Biochemist: The target is a DUF6894 domain-containing protein from Methylobacterium: MRLMARYFFDVHDSQVTTLDEYGAECADRAAVADEALRVLCEIAGDWPQRHLHHGLRVTVRDGSGHIVHAASIQLSAQWLDEDRPATTPSTRTSGIAA

The starting nanobody, numbered sequentially, is: QVQLVESGGGLVQAGGSLRLSCAASERTDSIQAMGWFRQAPGKEREFVAAILLRFGITDYADSVKGRFTISRDNNKNTISLQMNSLKPEDTAVYYCAAKYSYSGISTEEAYKHWGQGTQVTVSS

Structural biologist: All structures and binding changes here are computed from modelled interfaces, not measured.

Biochemist: Take L52I, L53Y and D59Q, in the binder's CDR2. L52 and D59 rest on target W47, D59 also hydrogen-bonding to it, while L53 has no steady partner. Is this mutant likely to be stickier?

Structural biologist: No, likely less sticky than the start. It has no reliable modelled pose, perhaps because its hold on target W47 is disturbed.

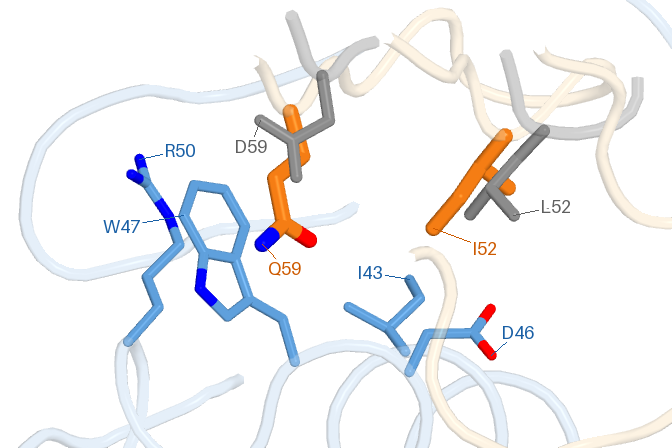
Binder mutations D59Q and L52I near target W47, with old side chains gray, new ones orange and target residues blue. Dashes in these pictures mark polar contacts in a single prediction; only those that persist from model to model count as bonds in the text.

Biochemist: Next come L52M and S103L. Binder L52 leans on target W47, and S103, in CDR3, on target G45. Should this count as a gain of binding?

Structural biologist: No, it is predicted to lose binding, and its placement is uncertain. Leucine may crowd the target helix, but methionine could equally be responsible.

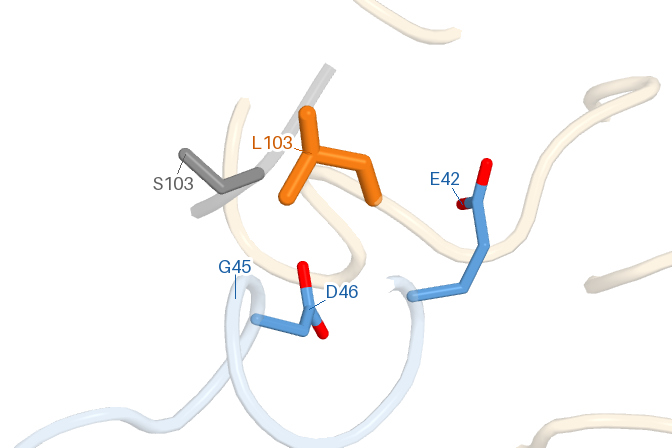
Binder S103L beside target E42, G45 and D46.

Biochemist: L52T and D59R replace both of those CDR2 contacts with target W47. Would this bind less well than the start?

Structural biologist: Yes, less well by prediction, with no settled pose. Threonine offers less greasy surface and arginine reverses a charge, so either might loosen that patch.

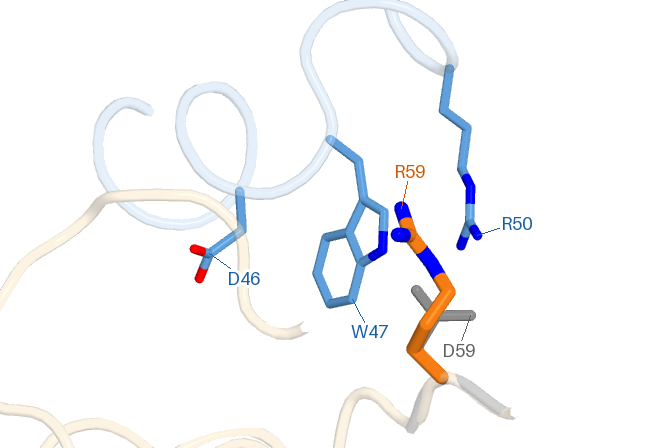
Binder D59R, overlaid on the earlier pose, near target D46, W47 and R50.

Biochemist: Consider Q32D in CDR1, F55Y in CDR2 and Y102L in CDR3. Binder Q32 grazes target E42, F55 lies against target V11, D20 and V39, and Y102 brushes target D46. Is it true that this binds more poorly?

Structural biologist: No, it is predicted to bind more strongly and becomes the current lead. D32 forms a salt bridge with target R38, despite the like-charged E42 nearby. Y55 hydrogen-bonds to the target's F9 backbone and packs against V11, T18 and D20. L102 nestles against target V39 and E42, with a backbone hydrogen bond to E42. Together these apparently outweigh the loss of L52's and D59's contacts with target W47.

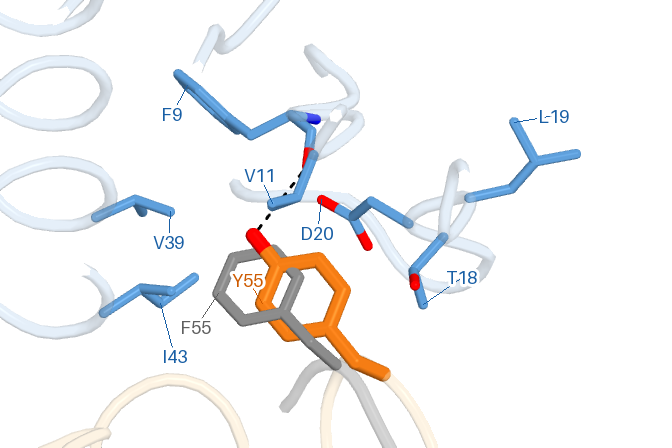
Binder F55Y among target F9, V11, T18 and D20.

Biochemist: Now D32S, R54M and L102R. Binder D32 pairs with target R38, R54 in CDR2 bridges to target D20 and E35, and L102 covers target V39 and E42. Is affinity enhanced over the current lead?

Structural biologist: No, predicted affinity is greatly diminished, and no convincing pose emerges. Removing salt bridges while putting a charge at a greasy contact probably costs too much.

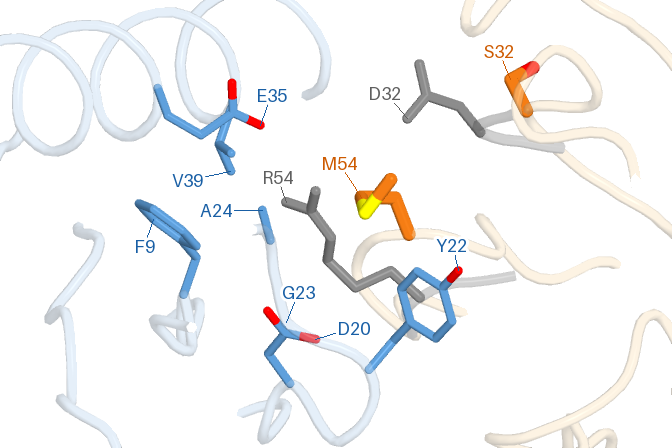
Binder R54M and D32S near target D20, Y22 and E35.

Biochemist: What about Y55F, S103D and I105L? Binder Y55 bonds to the target's F9 backbone, S103 sits against target E42 and D46, and I105 just reaches D46. Is this a better binder?

Structural biologist: No, it is a far poorer one in the model, without a dependable pose. Phenylalanine lacks the hydrogen-bonding hydroxyl, and aspartate would face acidic neighbors; both may contribute.

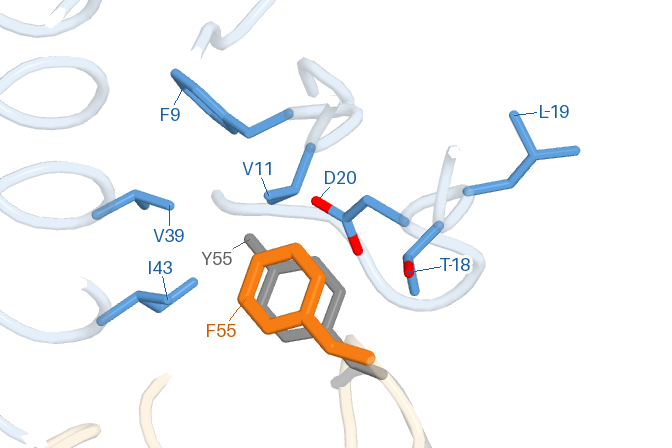
Binder Y55F near target F9, V11 and T18.

Biochemist: Then R27Y in CDR1 and Y100K in CDR3. Binder R27 has no lasting contact, and Y100 skims target R38. Are they likely to make it stickier?

Structural biologist: Yes, likely stickier, and both stay in the current lead. The contacts hardly explain it: Y27 has no steady partner, and K100 sits near the like-charged target R38. Binder L53 now packs against target Y22, so the benefit may be indirect.

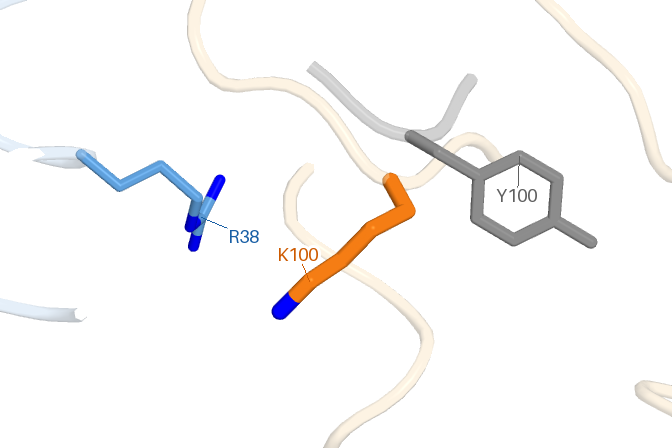
Binder Y100K beside target R38.

Biochemist: Take D32R, Y55F and L102Y. Binder D32 holds target R38, Y55 bonds to the target's F9 backbone, and L102 lies on target V39, E42 and I43. Is this a gain-of-binding mutant?

Structural biologist: No, the model has it losing heavily, with no trustworthy pose. R32 would probably repel target R38, while the other mutations restore starting residues, giving up a hydroxyl and a compact aliphatic contact.

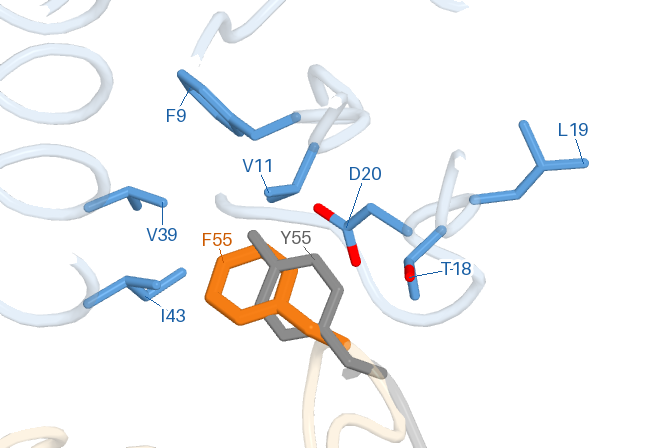
Binder Y55F near target F9, L19 and D20.

Biochemist: Next are R54I, Y55M and S101H. Binder R54 bridges to target D20 and E35 and rests on Y22; Y55 covers target V11 and T18 through D20; S101 grazes target R38 and E42. Would this bind less well than the current lead?

Structural biologist: Yes, far less well by prediction, and its position is unresolved. Isoleucine and methionine are greasy, but presumably cannot replace the salt bridges and the hydrogen bond to target F9.

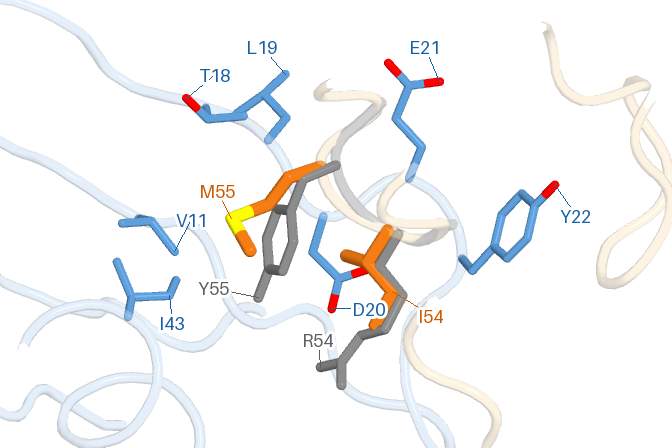
Binder R54I and Y55M, overlaid on the earlier pose, near target V11, D20 and Y22.

Biochemist: With D32K, S101T and L102Y, we change the binder's partner for target R38, a light touch on R38 and E42, and the leucine over V39 and I43. Is it true that binding is poorer?

Structural biologist: Yes, the computed binding is much poorer, with no clear pose. Lysine would set positive against positive, and tyrosine may fit the helix less well than leucine.

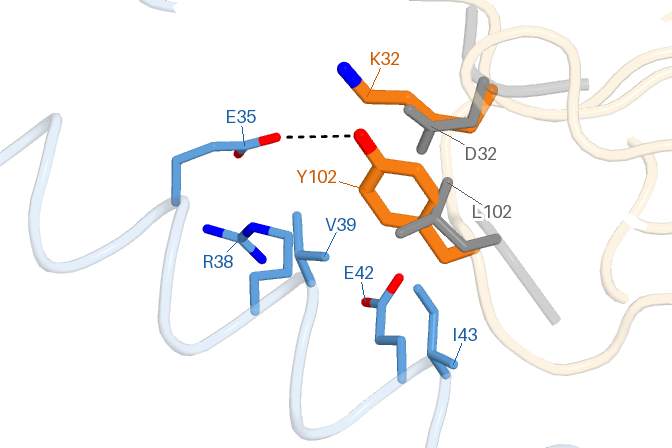
Binder L102Y and D32K near target R38, V39 and E42.

Biochemist: Now S101I, G104L and I105S, all in CDR3. Binder S101 brushes target R38 and E42, G104's backbone hydrogen-bonds to target D46, and I105 has no steady partner. Is affinity enhanced?

Structural biologist: Yes, predicted affinity is enhanced, making this the current lead. L104 keeps the backbone bond, I101 grazes target E42, and S105 grazes target D46. The unchanged binder S103 gains a hydrogen bond to D46, suggesting that the mutations together seat the loop better.

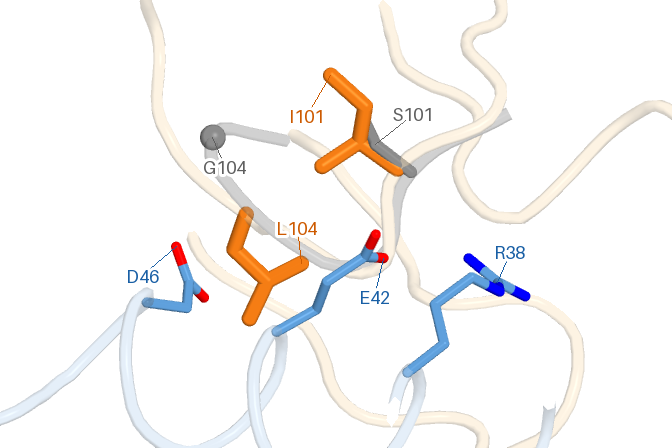
Binder G104L and S101I near target R38, E42 and D46.

Biochemist: Consider D32Y, I57T and I101V. Binder D32 pairs with target R38, I57 in CDR2 rests on target T18, and I101 just meets target E42. Does this make a better binder?

Structural biologist: No, a much poorer one is predicted, with no credible pose. Losing the salt bridge is a plausible cause, though threonine also shrinks a greasy contact.

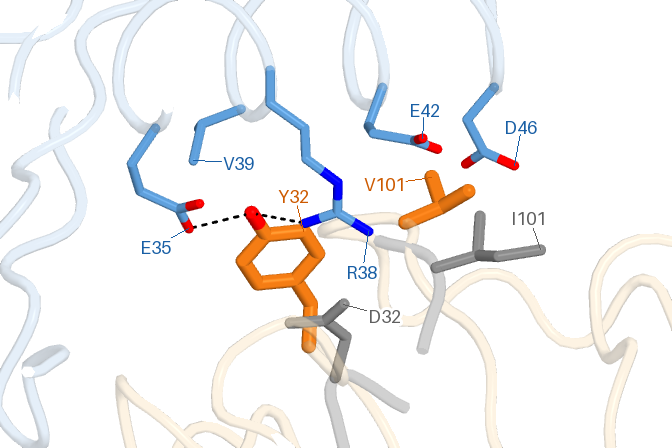
Binder D32Y and I101V near target R38 and E42.

Biochemist: What of L53F and L104F? Binder L53 leans on target Y22, and L104 bonds through its backbone to target D46. Is this likely to be stickier?

Structural biologist: No, likely far less sticky. F104 keeps its bond and adds packing against target D46, while F53 only skims target Y22. The rings may fit awkwardly, but these contacts don't account for so large a drop.

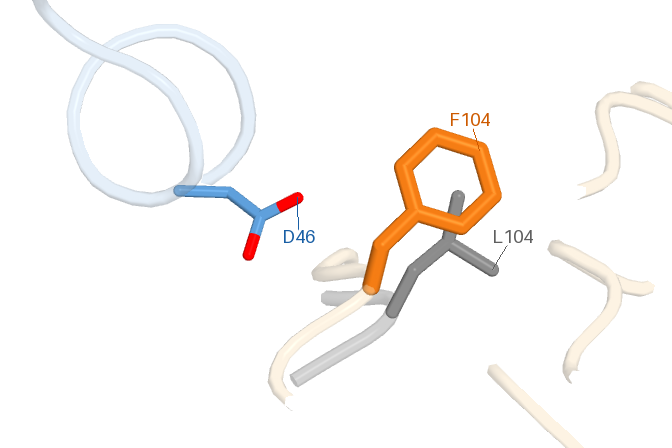
Binder L104F beside target D46.

Biochemist: Then D32W and S103R. Binder D32 bridges to target R38, and S103 hydrogen-bonds and packs against target D46. Should this count as a gain?

Structural biologist: No, it is a large predicted loss, and the pose is undetermined. Tryptophan cannot supply the charge pair. Arginine could in principle pair with target D46, but may be too long for serine's spot.

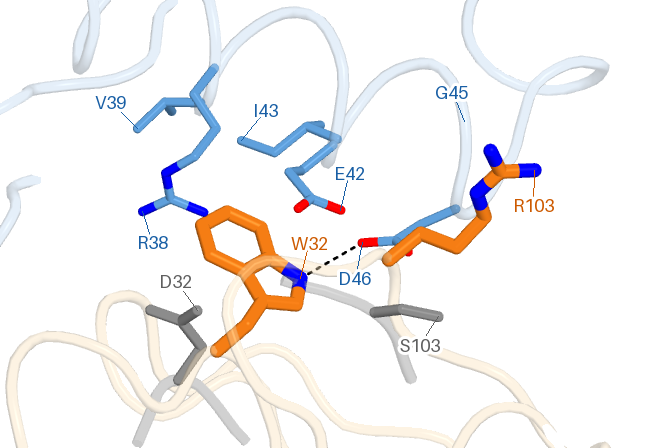
Binder D32W and S103R near target R38, E42 and D46.

Biochemist: Take D29Y, L53F and I101R. Binder D29, in CDR1, bridges to target R6, rests on A24 and bonds to E25's backbone. L53 lies against target Y22, and I101 grazes target E42. Would this bind less well?

Structural biologist: Yes, less well in the model. Y29 hydrogen-bonds to target R6 and packs against R6, A24 and E25; F53 contacts target Y22, and R101 target E42. The added packing may not repay the lost salt bridge and backbone bond, though F53 is also suspect.

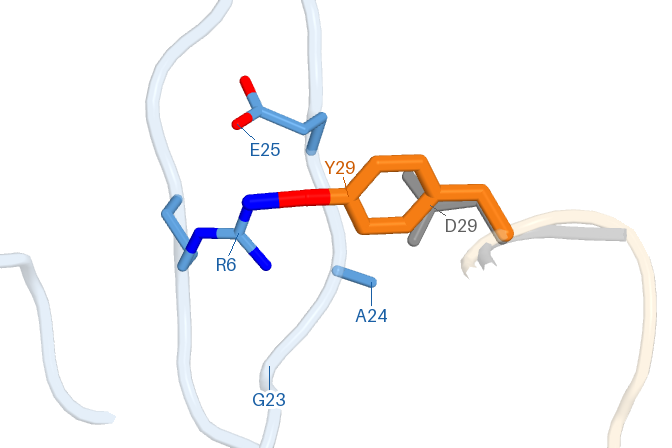
Binder D29Y near target R6, A24 and E25.

Biochemist: Now L53I, R54N and I101E. Binder L53 and R54 rest on target Y22, R54 also bridges to target D20 and E35, and I101 brushes target E42. Is it true that this binds more poorly?

Structural biologist: Yes, predicted binding is far weaker, with no reliable placement. Asparagine is short and neutral, so it probably cannot hold those acids, and glutamate may repel target E42.

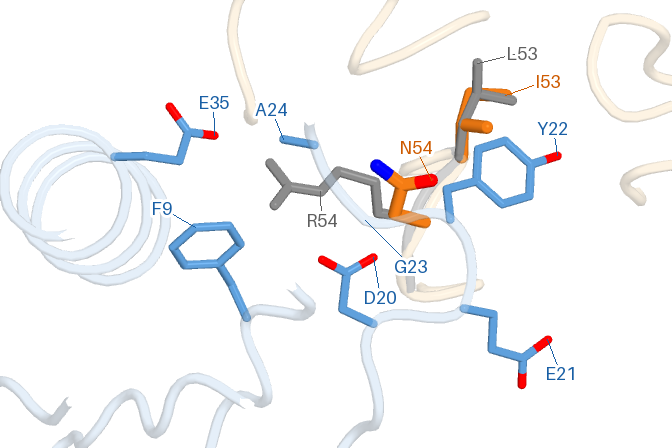
Binder R54N and L53I, overlaid on the earlier pose, near target D20, Y22 and E35.

Biochemist: Which design is best overall?

Structural biologist: The one carrying R27Y, Q32D, F55Y, Y100K, S101I, Y102L, G104L and I105S, predicted to bind far better than the start, with a confidently modelled interface: QVQLVESGGGLVQAGGSLRLSCAASEYTDSIDAMGWFRQAPGKEREFVAAILLRYGITDYADSVKGRFTISRDNNKNTISLQMNSLKPEDTAVYYCAAKKILSLSSTEEAYKHWGQGTQVTVSS

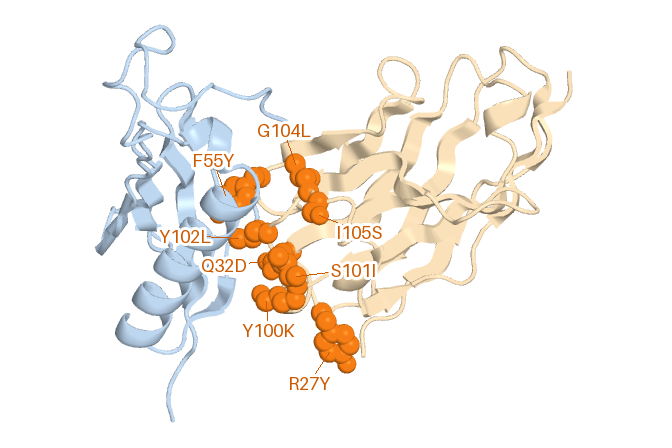
The final complex, with the target pale blue, the binder pale orange and side chains differing from the start as orange spheres.

Biochemist: What does this target want from a binder?

Structural biologist: The predictions favor matched charges around greasy patches, although mutations always come in groups, so individual roles are inferred. Binder aspartates at 29 and 32 meet target R6 and R38, arginine at 54 meets target D20 and E35, and framework R72 meets target E21.

Tyrosine suits binder position 55, covering target V11 and T18 through D20 while bonding to F9's backbone. Aliphatic side chains suit 53, 57 and 102, against target Y22, T18 and V39. Serine at 103 and the backbone of 104 hold target D46.

The predictions argue against removing or reversing the charges at binder 29, 32 and 54, dropping the hydroxyl at 55, placing rings at 53, 102 or 104, or enlarging 103. Extra packing alone does not guarantee a predicted gain.